# Swapping side chains on a minibinder for an SMI1/KNR4 family protein

The target is an SMI1/KNR4 family protein from Pseudomonadota.

Target sequence: MNKTILLDRGFDLNKPADISVIQDTMKEYDFTIPVSYVEFLLISNGLYAENFVLLEAEEIFQRNKDYEIDLYLPEYIIIGDDNGGIAILMEFKTGNIYANGLGSLLPEDLKFQSKSLEEFLLNENPSVKY

Starting binder: SESAAILAALRAEMAEVKNQILDALLEKLELEDQGELTEEERAEFEEYLREKEERVNQIKEEIKEVKRQ

Backbone model:
Amino acid sequence: MNKTILLDRGFDLNKPADISVIQDTMKEYDFTIPVSYVEFLLISNGLYAENFVLLEAEEIFQRNKDYEIDLYLPEYIIIGDDNGGIAILMEFKTGNIYANGLGSLLPEDLKFQSKSLEEFLLNENPSVKY
Amino acid sequence: SESAAILAALRAEMAEVKNQILDALLEKLELEDQGELTEEERAEFEEYLREKEERVNQIKEEIKEVKRQ
């Protein structure tokens, strides 16, 4: 994923996440962050876009714990939301991006968004389609 | 106990593999920022990172199995 391309698309990137914060977050033995999201955090510590937000390194463990994602959707991690009631999720095995209602988190309510975070961000109109 | 020793070893390996992932990502991003990352080098980083990510997932499953015992 390339920082210059994201800037050219008009994203207001944050400073890269602090490496020590990423390391502390990844210490949780039952909580793993997909490599592609760690790569994004090293480019920008989360993202506050017009139509969605992506979580900072400081937020991601607690947000996933609060929603009990390991119980409801154990193959996924919440990486953000649409500024409302729709979660943005990444599948661990593939890096594919999905959406689901934060009040649902049922497998049958997953809606495919893109095959990667990069594809999601580089879409002409990046937004959750739910 | 034996289970505690096994868990400690698995957690130590998990931490080392996660550090290897971070080191590789930082190197990849630095080369990319400098315009020095060839397509061959990109493929090598991506394969290395894929293998390390698979190892993290394997260790997660091993930890779950030890905890069931």

Every structure and binding change here is a computed prediction, not a measurement.

## R11A+E53Y

The starting binder is the first template, meaning the best design so far. Its Arg11, in helix 1, has no steady target contact. Glu53, in helix 2, packs on target Val35 and hydrogen-bonds to its backbone. Is this variant predicted to outperform the template?

Result: No, it underperforms by a wide margin. Ala11 makes no contact, while Tyr53 gives up the hydrogen bond and lies against target Pro34, Val35 and Phe92. These contacts do not explain so large a drop.

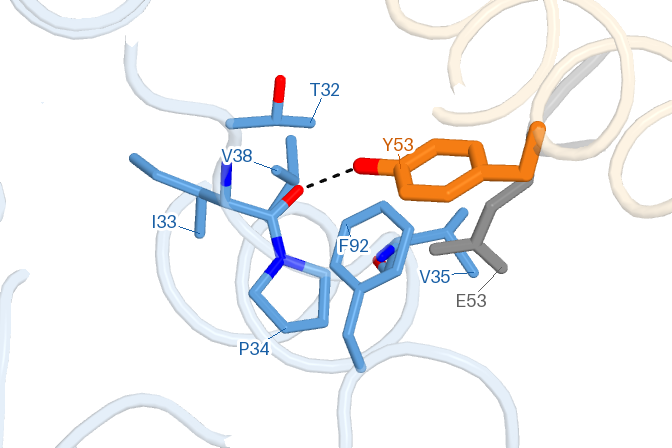
E53Y near target Pro34, Val35 and Phe92, with the old side chain gray, the new one orange and target residues blue. In every panel, a dashed line is a polar contact in that particular model; the description keeps to bonds found in a majority of the models.

## R11H+E32L

Arg11 is swapped together with Glu32, which sits in helix 1 near the like charge of target Glu39. Is predicted binding stronger or weaker?

Result: Weaker. His11 only grazes target Asp30, and Leu32 only brushes target Met1 and Asn2. Removing the repulsion is apparently not enough when neither replacement finds a firm partner.

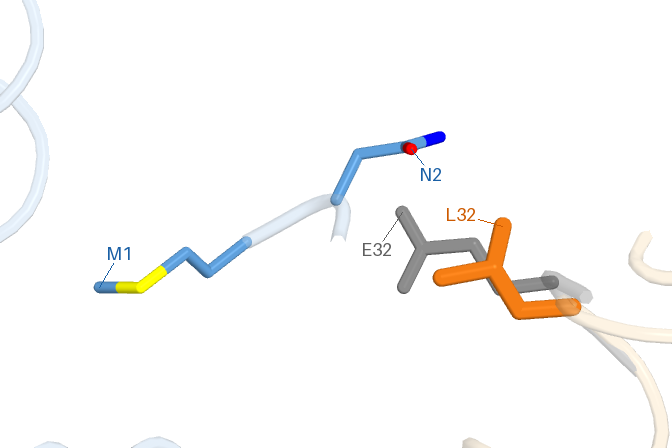
E32L beside target Met1 and Asn2.

## L22Q+K28D+K60L

In helix 1, Leu22 packs on target Gln23 and Lys28 forms a salt bridge with target Glu39. Lys60, in helix 2, rests on target Thr32. What is the predicted verdict?

Result: Unfavourable, with much weaker binding. The variant cannot be placed reliably, so its contacts are unknown. Plausibly, Asp28 turns attraction to Glu39 into repulsion, and polar Gln22 suits its largely hydrophobic surroundings poorly.

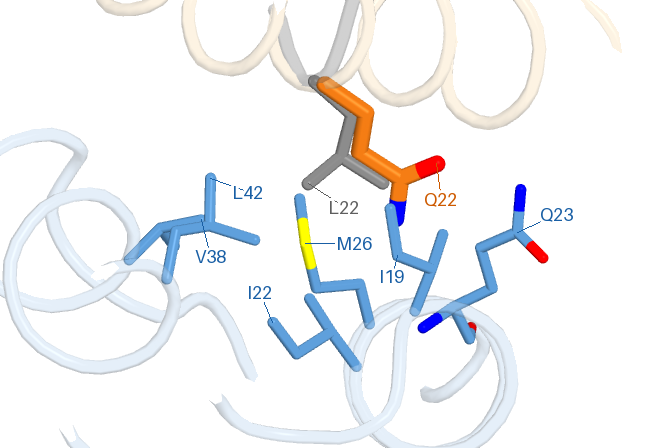
L22Q, laid onto the template's pose, near target Ile19, Ile22, Gln23 and Met26.

## L22Y+L25I

Leu22 touches target Gln23, while Leu25, a helical turn away, packs on target Val35, Val38, Glu39 and Leu42. Is the variant expected to beat the template?

Result: No, it is on par. Tyr22 spreads across target Ile19, Ile22, Gln23 and Met26, but Ile25 loses Val35. Binder Glu32 also trades its proximity to Glu39 for a hydrogen bond to target Asn2. The gains and the loss may cancel.

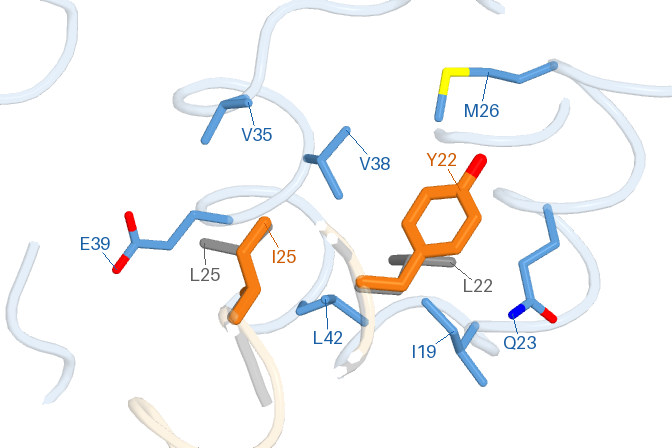
L22Y+L25I near target Ile19, Met26, Val35, Val38 and Leu42.

## L22F+K60Y

Aromatic rings replace Leu22, which lies on target Gln23, and Lys60, which lies on target Thr32. Should predicted binding be called stronger or weaker?

Result: Neither; it is about equal. Phe22 reaches target Ile19, Ile22, Gln23, Met26 and Val38, while Tyr60 leaves Thr32 and skims target Asp30. Position 22 seems to have room for a ring, though filling it brings no net gain here.

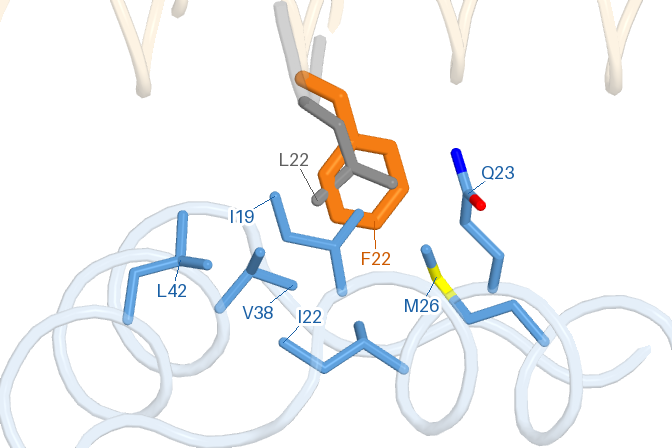
L22F among target Ile19, Ile22, Gln23, Met26 and Val38.

## K18R+E53W+K67Y

Lys18, in helix 1, packs on target Met26 and hydrogen-bonds to its backbone, as Glu53 does with target Val35. Lys67, at the end of helix 2, has no steady partner. How does the prediction judge these swaps?

Result: Unfavourably; binding weakens. Arg18 stays on Met26 but bonds to target Thr32 instead. Trp53 covers target Thr32, Pro34, Val35 and Phe92 and bonds to the Phe92 backbone, while Tyr67 stays free. Both original backbone bonds are gone, but with replacements in place the cause is unclear.

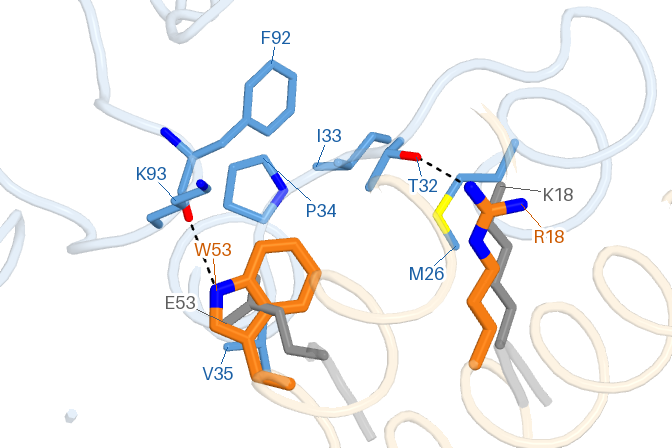
K18R+E53W near target Met26, Thr32, Pro34, Val35 and Phe92.

## E32Q+E53Y+N57L

Glu32 faces the negative charge of target Glu39, and Glu53 holds target Val35. Asn57, one turn further along helix 2, has no lasting contact. Is this variant predicted to outperform the template?

Result: Yes, and it becomes the new template. Neutral Gln32 bonds to the backbone of target Met1 and packs on Asn2. Tyr53 lies on target Pro34, Val35 and Phe92, now also bonding to the Phe92 backbone, and Leu57 packs on target Phe92 and Lys93. Relieved repulsion and a hydrophobic patch around Phe92 may both help, but no single swap can be credited.

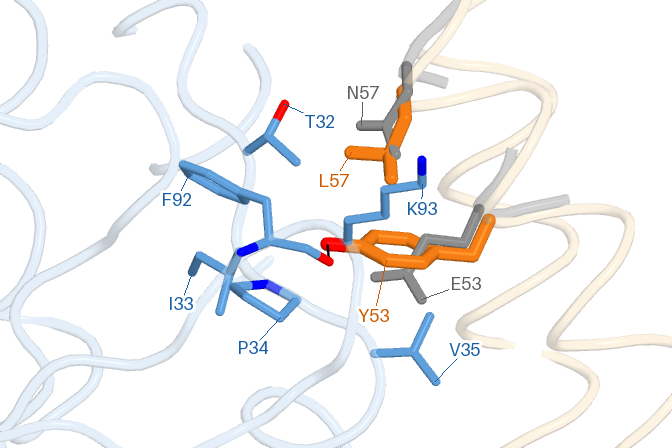
E53Y+N57L against target Pro34, Val35, Phe92 and Lys93.

## R11H+L57Y+K67N

In this template, Arg11 and Lys67 both form salt bridges with target Asp30, and Leu57 rests on target Phe92 and Lys93. Is predicted binding stronger or weaker?

Result: Much weaker. Tyr57 keeps the same partners, but His11 and Asn67 make no steady contact. Binder Lys18 also loses a bond to the target Phe31 backbone, and Leu25 slips off target Leu42. Leaving Asp30 without either positive partner is a likely cost.

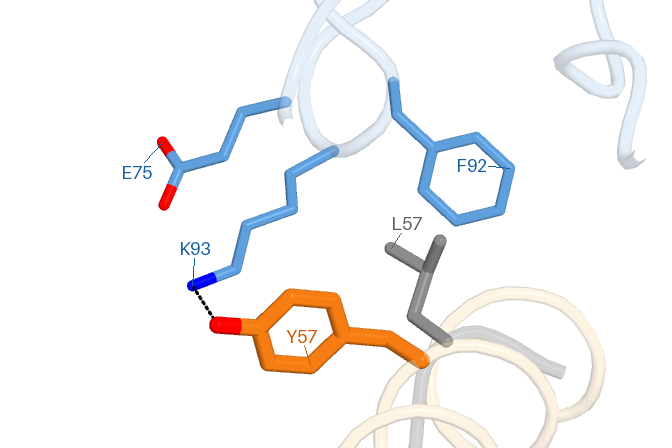
L57Y near target Glu75, Phe92 and Lys93.

## L25V+Q32E+L57G

Leu25 spans target Val35, Val38, Glu39 and Leu42. Gln32 contacts target Met1 and Asn2, and Leu57 covers target Phe92 and Lys93. What is the predicted verdict?

Result: Unfavourable, with a large loss. The shorter Val25 reaches only Glu39, Glu32 brings back the like charge beside it, and Gly57 touches nothing steadily. Binder Ile21 loses target Val35 too. Reduced packing and renewed repulsion probably add up.

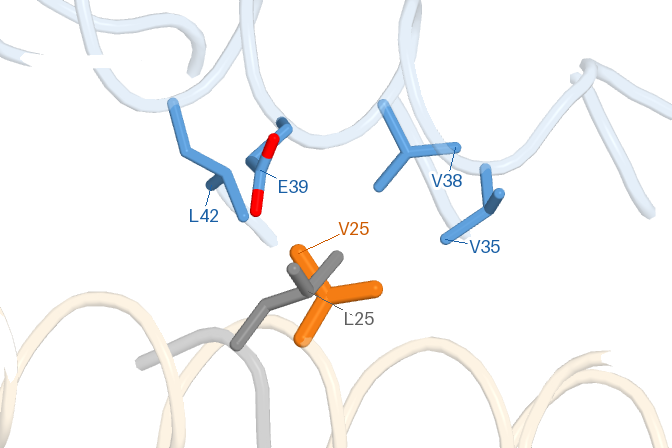
L25V facing target Val35, Val38, Glu39 and Leu42.

## M14K+L26T

Both positions are in helix 1, where Met14 grazes target Thr32 and Leu26 packs on target Ile19 and Leu42. Is the variant expected to beat the template?

Result: No, it falls far short. Lys14 gains a salt bridge with target Asp30, but Thr26 hardly reaches Ile19 or Leu42, and binder Lys18 loses its bond to Thr32. A small polar side chain probably covers those two hydrophobic residues poorly.

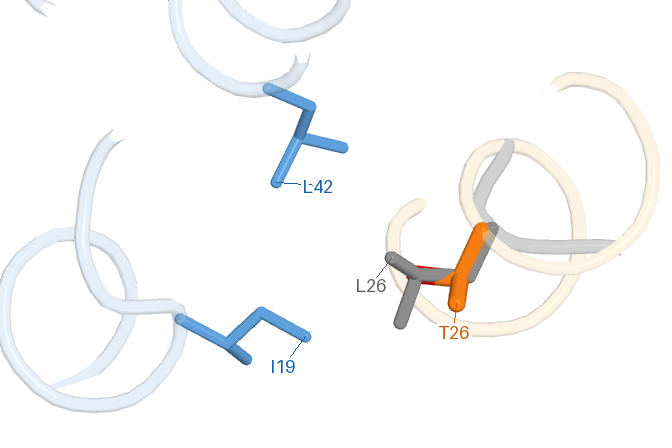
L26T opposite target Ile19 and Leu42.

## L29E+Y53W+L57Q

Leu29, in helix 1, packs on target Glu39, Leu42 and Ile43. Tyr53 lies on target Pro34, Val35 and Phe92, and Leu57 on target Phe92 and Lys93. Does the prediction come out stronger or weaker?

Result: Far weaker. Trp53 keeps the tyrosine's contacts and adds target Thr32 and Ile33. However, Glu29 only brushes Leu42 and Ile43, Gln57 only brushes Phe92, and binder Leu25 loses Leu42. Replacing two leucines with polar residues likely costs more than a bigger ring can repay.

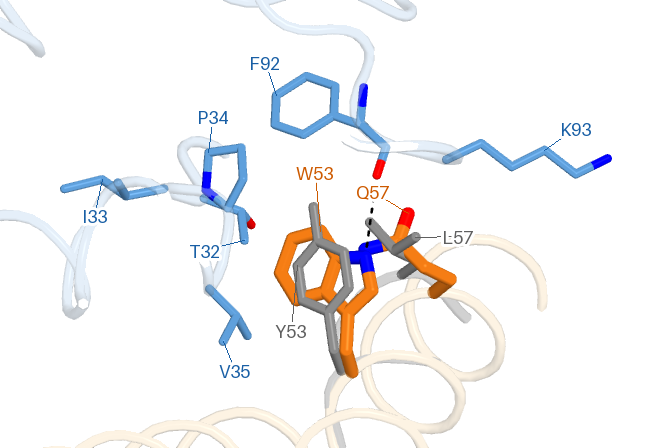
Y53W+L57Q near target Thr32, Ile33, Pro34, Val35 and Phe92.

## I21L+Y53F+K60R

Ile21, in helix 1, touches target Val35. Tyr53 packs around target Phe92 and bonds to its backbone, and Lys60 rests on target Thr32 and Phe92. How does the prediction judge these swaps?

Result: Unfavourably; binding is weaker. Leu21 keeps Val35. Phe53 adds packing on target Thr32 and Ile33 but, lacking a hydroxyl, loses the backbone bond. Arg60 stays on Phe92 and bonds to the target Pro74 backbone, while both it and binder Lys18 let go of Thr32. The lost interactions may contribute, but none is isolated.

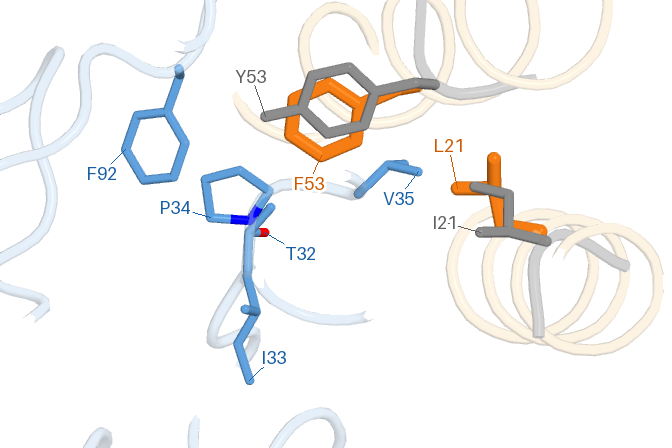
I21L+Y53F near target Thr32, Pro34, Val35 and Phe92.

## M14K+K18E

Met14 makes only slight contact with target Thr32. Lys18 packs on target Met26 and hydrogen-bonds to target Thr32 and the Phe31 backbone. Is this variant predicted to outperform the template?

Result: Yes, so it takes over as the template. Lys14 inherits both hydrogen bonds, Glu18 stays on Met26, and binder Leu22 gains target Val38. The lysine may reach this loop more comfortably from position 14. Since M14K also appears in the much weaker M14K+L26T, its context evidently matters.

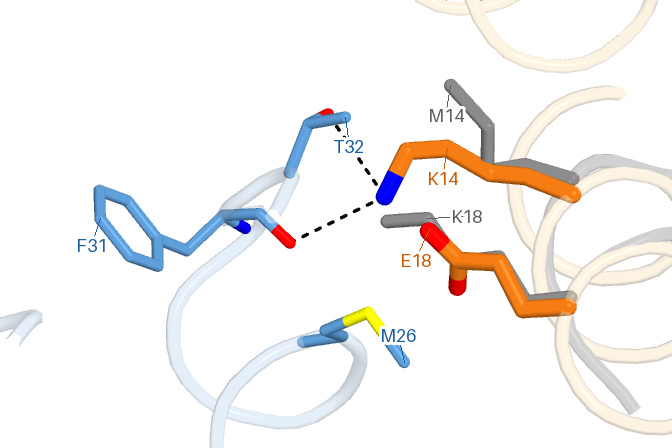
M14K+K18E beside target Met26, Phe31 and Thr32.

## L22I+Y53G+K60I

Leu22 now packs on target Ile22, Gln23, Val38 and Leu42. Tyr53 covers target Pro34, Val35 and Phe92, and Lys60 touches target Thr32 and Phe92. Is predicted binding stronger or weaker?

Result: Neither; it is about equal. Binder Ile22 packs only on target Met26, Gly53 grazes Val35, and Ile60 keeps Thr32. Binder Lys14 gives up its Thr32 bond, which Glu18 picks up, and gains the Met26 backbone and target Asp30. This rearrangement might offset the missing ring.

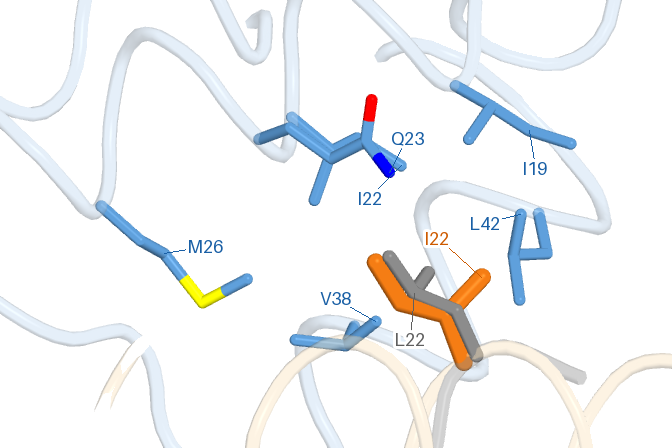
L22I near target Ile22, Gln23, Met26, Val38 and Leu42.

## L22I+Y53G

Here Lys60 stays, and the swaps affect only Leu22, set against target Ile22, Gln23, Val38 and Leu42, and Tyr53, beside target Phe92. What is the predicted verdict?

Result: Neutral, with binding essentially unchanged. Binder Ile22 touches its surroundings only lightly, and Gly53 again just skims target Val35. Nothing visibly compensates, so the contacts leave this tolerance unexplained. Tyr53 appears dispensable in this setting, and comparison with the previous variant suggests that K60I matters little.

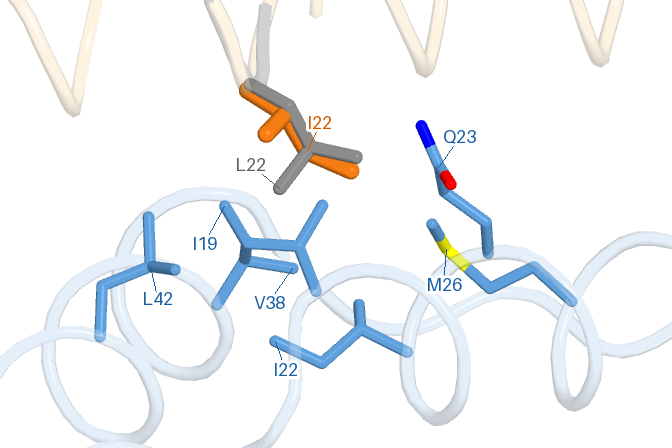
L22I among target Ile19, Ile22, Gln23, Met26, Val38 and Leu42.

## R11K+K14L+E18P

Along helix 1, Arg11 pairs with target Asp30, Lys14 bonds to target Thr32 and the Phe31 backbone, and Glu18 packs on target Met26. Is the variant expected to beat the template?

Result: No, it underperforms. Lys11 keeps the charge but not the salt bridge. Leu14 packs on Phe31, and Pro18 on Met26 and Phe31. Binder Leu22 shifts from target Val38 and Leu42 to Met26, Leu57 loses target Phe92, and Tyr53 gains Thr32. Packing seems a poor substitute for the polar links, and proline may strain the helix.

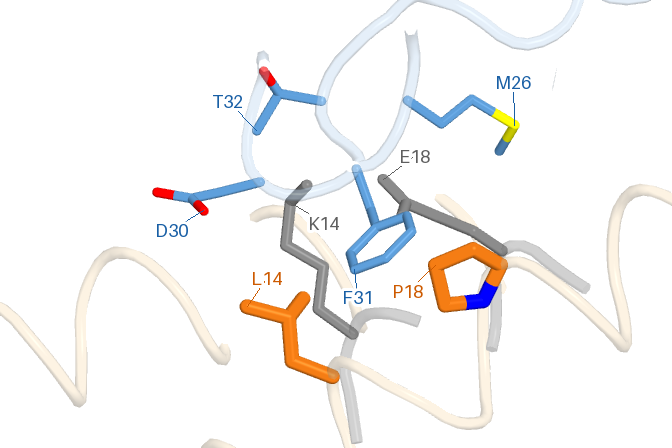
K14L+E18P near target Met26, Asp30, Phe31 and Thr32.

## L22H+L25M

Leu22 and Leu25 share target Val38 and Leu42. The first also touches target Ile22 and Gln23, the second target Val35 and Glu39. Does the prediction come out stronger or weaker?

Result: Much weaker. Met25 keeps the leucine's partners, but His22 moves to target Ile19 and Met26, and binder Leu49 loses Val35. Because larger rings are tolerated at position 22 in an earlier template, histidine's polarity is a likelier problem than its size, though Met25 may share the blame.

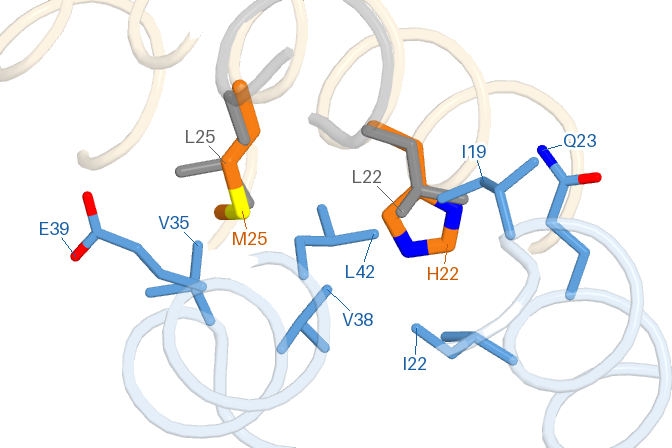
L22H+L25M near target Ile19, Val35, Val38 and Leu42.

## What this target favours

The best design carries M14K+K18E+E32Q+E53Y+N57L. It has a confidently modelled interface and is predicted to bind far better than the starting binder.

Final binder: SESAAILAALRAEKAEVENQILDALLEKLELQDQGELTEEERAEFEEYLREKYERVLQIKEEIKEVKRQ

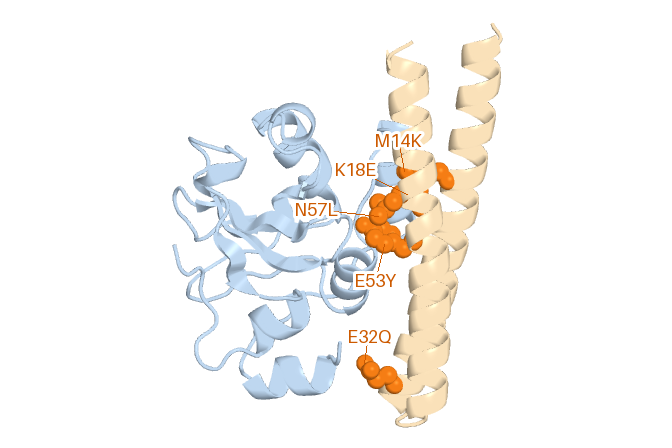
The final complex, with the target pale blue, the binder pale orange and side chains that differ from the start as orange spheres.

The predictions favour a hydrophobic stripe on helix 1, with leucines at 22, 25, 26 and 29 covering target Ile19, Ile22, Val35, Val38, Leu42 and Ile43. Position 22 also accommodates Ile, Phe or Tyr, and position 25 accepts Ile alongside Tyr22. On helix 2, they favour Leu57 against target Phe92 and Lys93. Tyr53 packs next to it, but can be lost without a clear predicted cost when paired with L22I.

Around this core, the predictions favour Arg11 and Lys67 at target Asp30, and Lys14, accompanied by Glu18, at target Phe31 and Thr32. Near target Glu39 they favour positive Lys28 and neutral Gln32, although binder Glu46 still places a like charge there.

The changes to avoid are those that recur in variants predicted to be weaker: replacing Arg11, putting acids at 28, 29 or 32, and putting Gln, His, Thr or Val into the leucine stripe. Because every variant combines swaps, these preferences remain inferences.